# A nanobody at the surface of HPr

The starting design is a nanobody that sits across helices and an adjoining loop of the phosphocarrier protein HPr from Collinsella. Every structure and binding outcome here comes from prediction, with nothing measured in a laboratory.

Target: MYSKTTTIVNASGLHARPAAVFAKQAGAYESKVTIRNITKASSALDATSMLSIMMLAAKQGDEVEIAAEGADEEKAVDELVQLLEDGCGE

Starting nanobody: QVQLQESGGGLVQAGGSLRLSCAASGSISDGYEIGWYRQAPGKQRELVAHSFGRGRTGYADSVKGRFTISRDNAKNTVYLQMNSLKPEDTAVYYCNAIKIDDDGDYDEYWGQGTQVTVSS

Residues are numbered sequentially along each chain, without an antibody numbering scheme. The binder's Glu33, in CDR1, hydrogen-bonds to target Ser49 and to the backbone of Met50 and Leu51. Framework Leu47 and CDR2's His50 cover target Leu51 and Met55, while CDR3 lies over target Ala16, Ala20, Lys24 and Met50. Salt bridges join binder Arg56 to target Asp46 and binder Asp105 to target Arg17.

Replacements are always in the binder. Each variant is compared with the reference, the best design so far.

## CDR2 and the CDR3 flank

What happens with His50 to Lys, Phe52 to Arg and Tyr59 to Arg? His50 packs against target Leu51, Ser52 and Met55, Phe52 meets target Asp46 and Ser49, and Tyr59 grazes Met55. The model finds this variant far less likely to bind and cannot place it reliably. Three flexible, positive side chains probably suit this partly greasy surface less well than rings do.

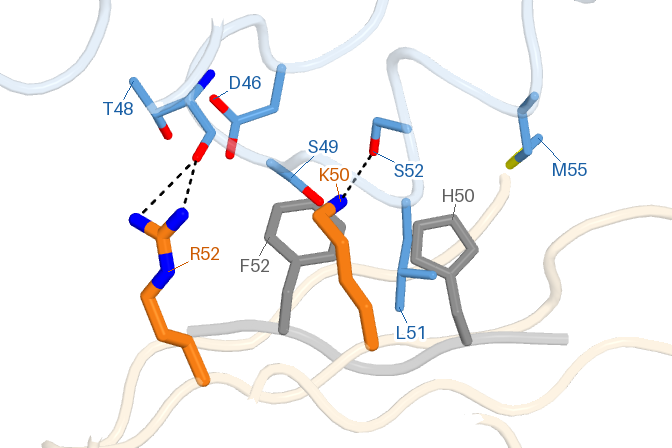
His50 to Lys and Phe52 to Arg near target Asp46, Leu51 and Met55, with old side chains gray, new ones orange and target residues blue. Only one of the repeated predictions is pictured each time, with dashes for its possible hydrogen bonds; the text counts only contacts that most of the models share.

How do Arg56 to Leu, Tyr59 to Val and Ile100 to Leu fare? Arg56 pairs with target Asp46, Tyr59 grazes Met55, and Ile100 touches target Ala20, Lys24 and Met50. The prediction is essentially unchanged, so the reference stays. Leu56 rests against Asp46, Phe52 loses that contact, and Leu100 trades Met50 for Ala23. The salt bridge appears dispensable.

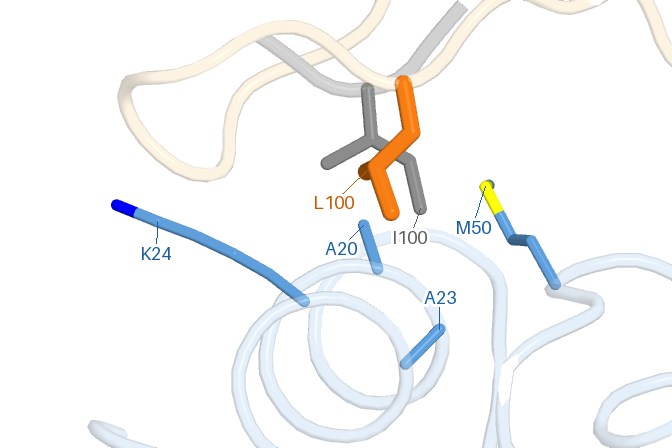
Ile100 to Leu beside target Ala20, Ala23, Lys24 and Met50.

What follows from Phe52 to Leu and Tyr106 to Ser? Phe52 lies against target Asp46 and Ser49, and Tyr106 covers target Ala16, Ala20 and Met50. The predicted loss is large, and no dependable pose emerges. Removing both rings plausibly takes away too much packing surface.

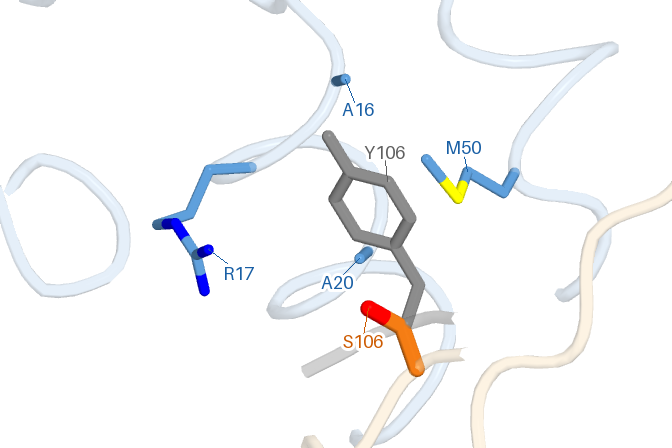
Tyr106 to Ser, overlaid on the reference pose, near target Ala16, Ala20 and Met50.

What about His50 to Tyr, Arg56 to Asn and Lys99 to Arg? His50 touches target Leu51, Ser52 and Met55, Arg56 pairs with Asp46, and Lys99 has no lasting contact. This variant is more likely to bind, by the model, and becomes the reference. Tyr50 keeps the same partners, Asn56 hydrogen-bonds to Asp46, Phe52 leaves Asp46, and Arg99 stays clear of the target. The larger ring may cover the hydrophobic patch better, though its share of the gain is unknown.

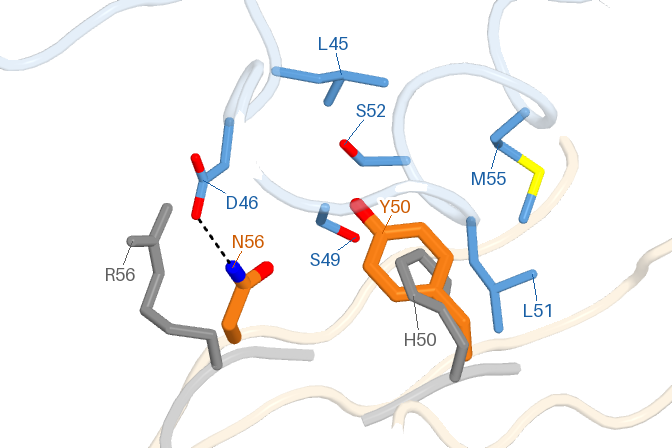
His50 to Tyr and Arg56 to Asn near target Asp46, Leu51, Ser52 and Met55.

## Around the target's Met50

What do Glu33 to Ile and Asp103 to Tyr do? Glu33 bonds to target Ser49 and the backbone of Met50 and Leu51, whereas Asp103 only brushes Lys24. Binding becomes much less likely in the model, with no trustworthy placement. A carboxylate suits exposed backbone NH groups at the start of a helix. Isoleucine cannot accept those hydrogen bonds, which makes it the likelier cause.

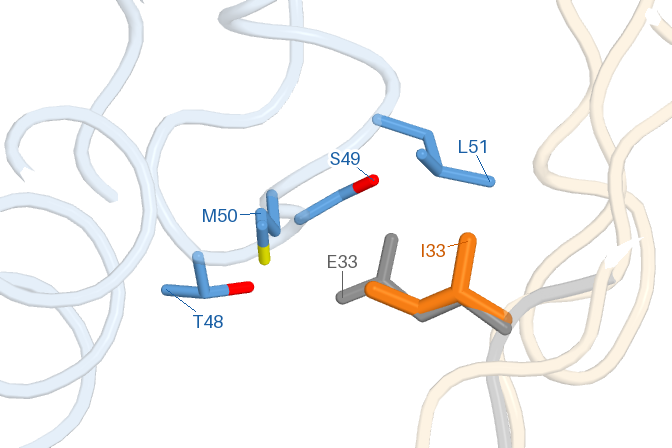
Glu33 to Ile, overlaid on the reference pose, beside target Ser49, Met50 and Leu51.

How does Glu33 to Gln fare alongside Tyr50 to Leu? Glu33 makes the bonds just described, and Tyr50 covers target Leu51, Ser52 and Met55. A large predicted loss results. The binder shifts, Gln33 makes only glancing contacts, and Leu50 meets target Leu51, Met54 and Met55. Asn56 also loses its bond to Asp46. Glutamine has glutamate's length without its charge, so charge may matter, although the ring at 50 is gone too.

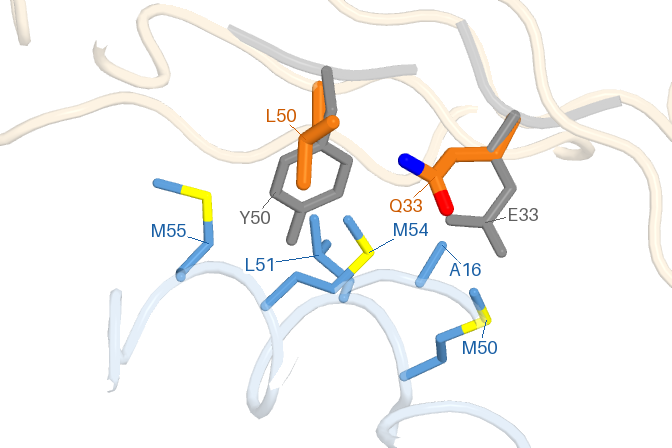
Glu33 to Gln and Tyr50 to Leu near target Met50, Leu51 and Met55, with the old binder overlaid on the new pose.

What comes of Ile100 to Ala and Gly104 to Pro? Ile100 now packs against target Lys24 and Met50, and Gly104 skims Ala20, Val21 and Lys24. The result is a predicted gain, and both replacements carry forward. Ala100 fits against target Ala20 and Met50, while Pro104 has no lasting contact. Tyr50 gains a hydrogen bond to target Ser52 as Asn56 loses its bond to Asp46. A smaller side chain may let CDR3 settle, and proline may stiffen the loop.

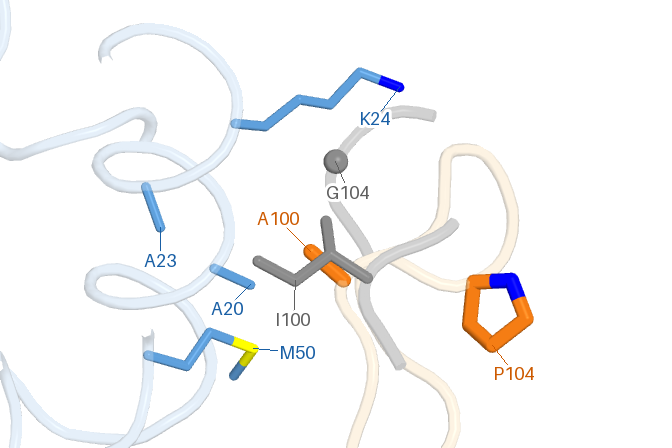
Ile100 to Ala and Gly104 to Pro near target Ala20, Lys24 and Met50.

## Binder positions 50 and 52 and their surroundings

What is the effect of Phe52 to Trp with Asp102 to Leu? Phe52 rests on target Ser49, and Asp102 brushes Lys24. By the model, this variant is far less likely to bind. Yet Trp52 reaches both Asp46 and Ser49, Leu102 still brushes Lys24, and binder Ala60 gains contact with Met55. These contacts do not explain the loss.

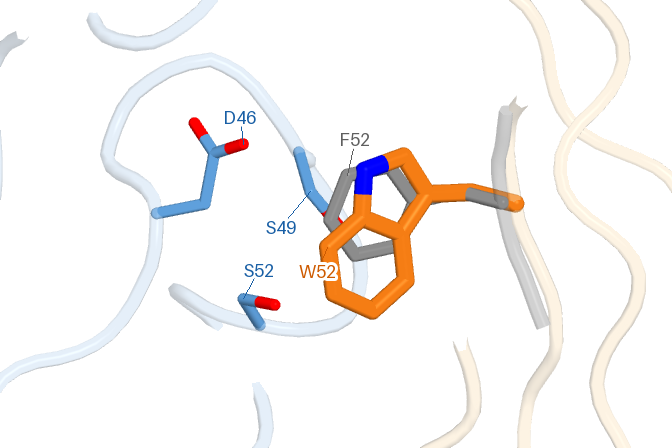
Phe52 to Trp beside target Asp46, Ser49 and Ser52.

How do Tyr50 to His, Ala100 to Phe and Tyr106 to His work together? Tyr50 bonds to target Ser52 and covers Leu51 and Met55. Ala100 and Tyr106 share target Ala20 and Met50, with Tyr106 also reaching Ala16 and Arg17. The predicted loss is steep, and the pose is uncertain. Phenylalanine may crowd its site while the histidines offer less nonpolar surface.

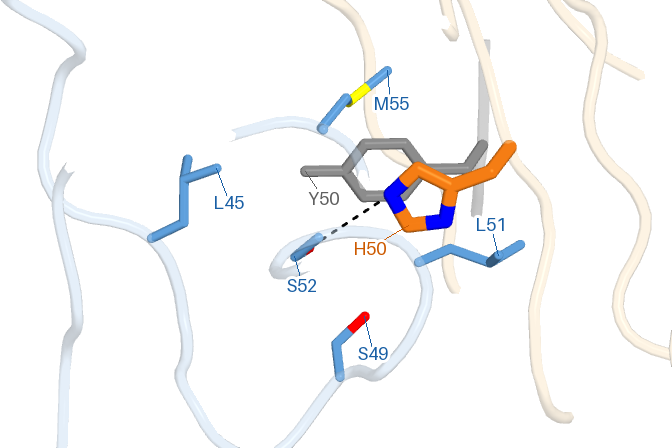
Tyr50 to His near target Leu51, Ser52 and Met55.

What if Glu33 to Asp accompanies Tyr50 to His? Glu33 bonds to target Ser49 and the neighboring backbone, and Tyr50 to target Ser52. The model rates binding as far less likely. The binder moves, leaving Asp33 grazing target Met50 and His50 packed against Leu51 alone. Aspartate keeps the charge but is one carbon shorter, and probably cannot make the same bonds.

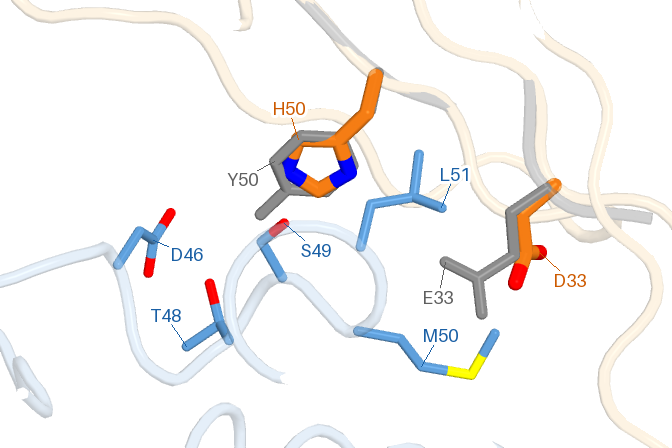
Glu33 to Asp and Tyr50 to His near target Ser49, Met50 and Leu51, with the old binder overlaid on the new pose.

What happens with Gly35 to Leu and Tyr50 to Val? Gly35 barely meets target Leu51, which Tyr50 covers along with Ser52 and Met55. This brings a large predicted loss and no reliable pose. Leucine may intrude on the space Leu51 occupies, and valine lacks tyrosine's reach and hydroxyl.

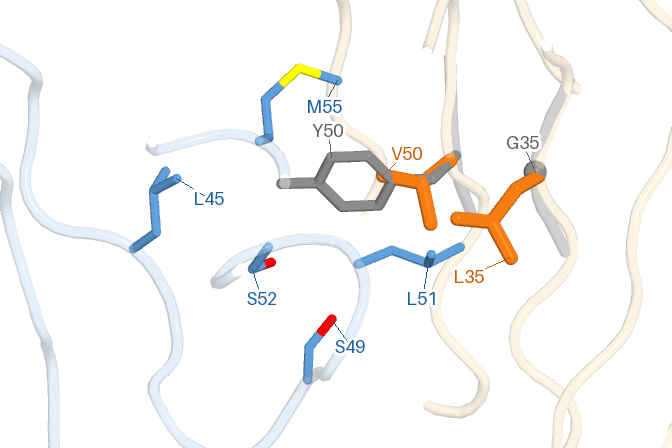
Gly35 to Leu and Tyr50 to Val, overlaid on the reference pose, near target Leu51 and Met55.

What about Phe52 to Tyr with Asp102 to Leu? Phe52 touches target Ser49, and Asp102 skims Lys24. Binding is more likely, by the model, and this becomes the reference. Tyr52 packs against Asp46 and Ser49 and hydrogen-bonds to Asp46. Leu102 still only skims Lys24, and binder Ala60 meets Met55. The earlier Trp52 variant also carried Leu102, so position 52 accounts for the difference between them. Tyrosine's hydroxyl seems well placed for the target's carboxylate.

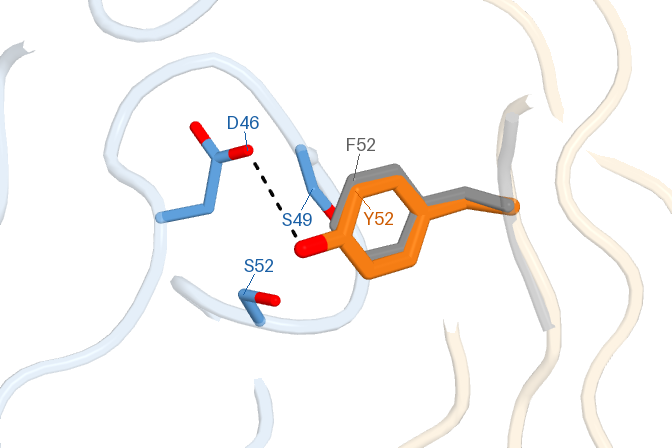
Phe52 to Tyr beside target Asp46, Ser49 and Ser52.

How do Tyr52 to Asn and Ala100 to Trp fare? Tyr52 bonds to target Asp46 and rests on Ser49, while Ala100 touches target Ala20 and Met50. The prediction is a large loss. Asn52 keeps the bond but loses the packing, and Trp100 spreads over target Ala23, Lys24, Thr48 and Met50. Binder Arg54 gains bonds to Thr48, but the Ala60–Met55 and Tyr106–Arg17 contacts disappear. The bulky ring may push the binder out of its fit.

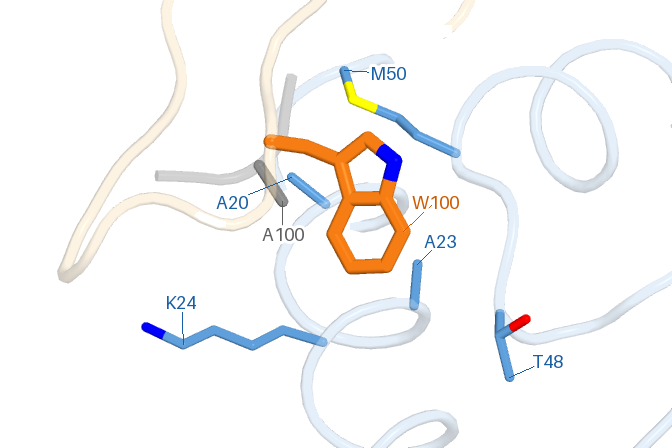
Ala100 to Trp among target Ala23, Lys24, Thr48 and Met50.

What follows from Tyr52 to Trp and Ala100 to Tyr? The old residues meet target Asp46 and Ser49, and target Ala20 and Met50, respectively. The variant is much less likely to bind, by the model, which finds no convincing placement. Both sites may be too tight for these larger side chains.

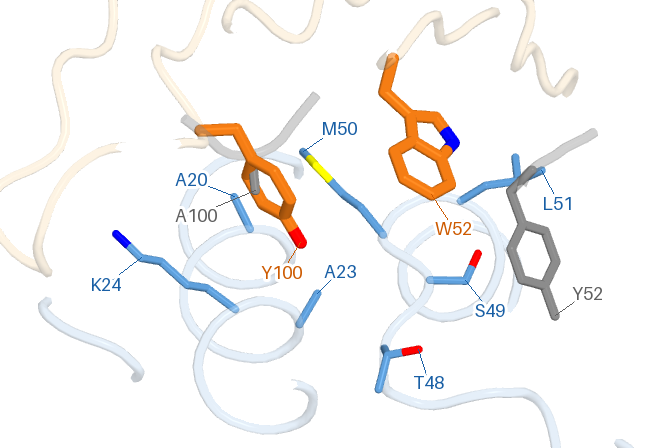
Tyr52 to Trp and Ala100 to Tyr near target Ala20, Ser49 and Met50.

What do Tyr50 to His and Tyr52 to Ser do? These tyrosines hydrogen-bond to target Ser52 and Asp46, respectively. The predicted loss is large. His50 keeps its packing without the bond, and the binder's new serine has no lasting contact. Binder Asn56 bonds to Asp46 and the Asp103 backbone to Lys24, but Ala60, Ala100 and Tyr106 each lose a contact. The new bonds apparently cannot make up for the tyrosines.

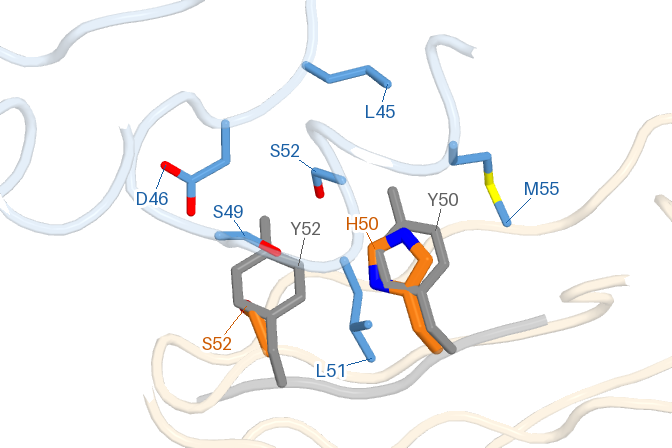
Tyr50 to His and Tyr52 to Ser near target Asp46, Leu51 and Met55.

What comes of Gly35 to His, Tyr52 to Leu and Tyr59 to His? Gly35 grazes target Leu51, Tyr52 bonds to Asp46, and Tyr59 grazes Met55. Binding is far less likely in the model, and the pose is unresolved. Leucine cannot bond to Asp46 through its side chain, and His35 may crowd Leu51.

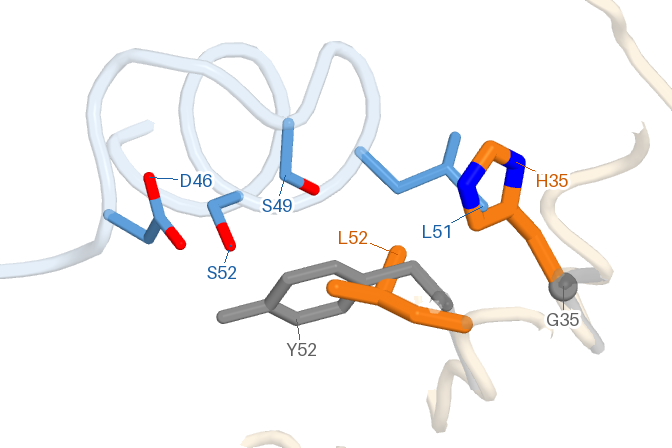
Gly35 to His and Tyr52 to Leu, overlaid on the reference pose, near target Asp46 and Leu51.

## The CDR3 tip

What is the effect of Ile34 to Val, Leu102 to Gly and Pro104 to Thr? Ile34 lightly touches target Leu51, Leu102 skims Lys24, and Pro104 skims Ala20 and Val21. The predicted outcome is about level, and the reference stays. Gly102 and Thr104 form backbone hydrogen bonds to target Lys24 and Arg17, respectively, and Thr104 packs against Val21. The loss of the Ala100–Met50 and Tyr106–Ala20 contacts may offset these additions.

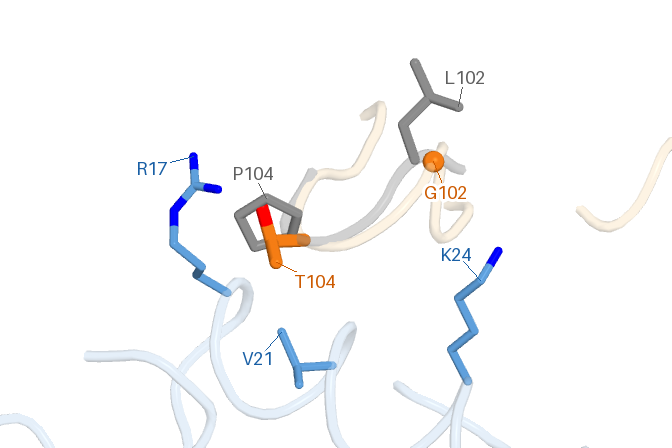
Leu102 to Gly and Pro104 to Thr near target Arg17, Val21 and Lys24.

How does Tyr50 to His fare with Pro104 to Gly? Tyr50 covers target Leu51 and Met55 and bonds to Ser52, while Pro104 skims Ala20 and Val21. This variant is less likely to bind, by the model. His50 retains all those contacts and Gly104 touches only lightly, but binder Ala60 leaves Met55. A smaller ring, a looser loop or both could be responsible.

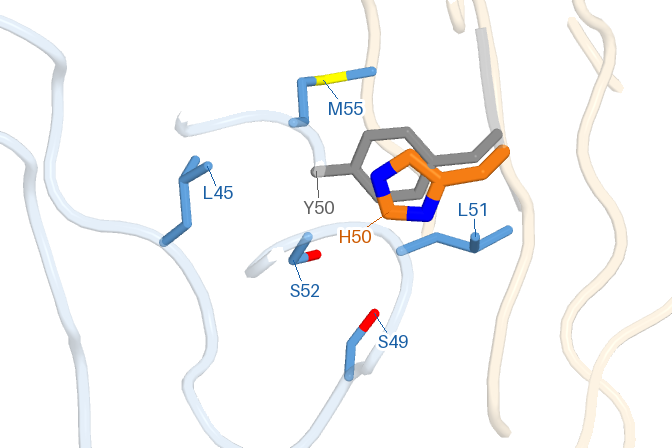
Tyr50 to His beside target Leu51, Ser52 and Met55.

## What HPr wants from a binder

The best design carries His50 to Tyr, Phe52 to Tyr, Arg56 to Asn, Lys99 to Arg, Ile100 to Ala, Asp102 to Leu and Gly104 to Pro. By the model, it is far more likely to bind than the starting design, and its interface is predicted with confidence.

Final nanobody: QVQLQESGGGLVQAGGSLRLSCAASGSISDGYEIGWYRQAPGKQRELVAYSYGRGNTGYADSVKGRFTISRDNAKNTVYLQMNSLKPEDTAVYYCNAIRADLDPDYDEYWGQGTQVTVSS

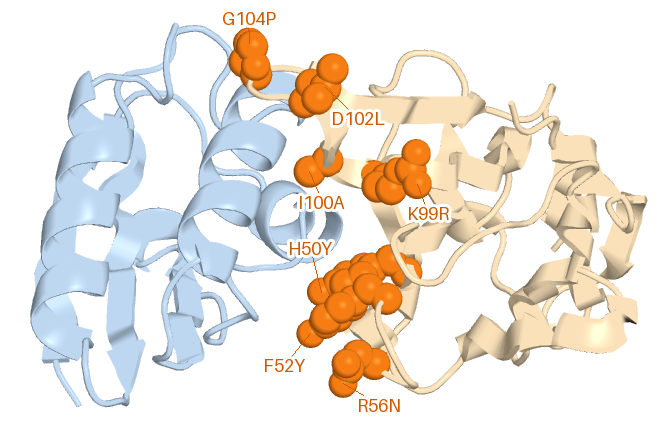
The final complex, with the target pale blue, the binder pale orange and side chains that differ from the start as orange spheres.

The predictions favor glutamate at binder position 33, with the charge and reach to meet target Ser49 and the backbone of Met50 and Leu51. They favor tyrosine at 50, covering target Leu51 and Met55 and bonding to Ser52, and tyrosine at 52, combining packing with a bond to target Asp46. Binder Leu47, Ala60 and Ile98 complete the nonpolar cover of target Met50, Leu51 and Met55.

In CDR3, they favor a small or aliphatic residue at 100 and tyrosine at 106, over target Ala16, Arg17, Ala20 and Met50. The binder's Asp101 backbone adds a bond to target Lys24. Positions 56, 59 and 102 appear more tolerant.

Because replacements came in groups, individual effects remain inferences. The predictions argue against replacing Glu33, adding bulk at 35, putting an aromatic ring at 100, removing the rings at 50, 52 or 106, or using tryptophan at 52.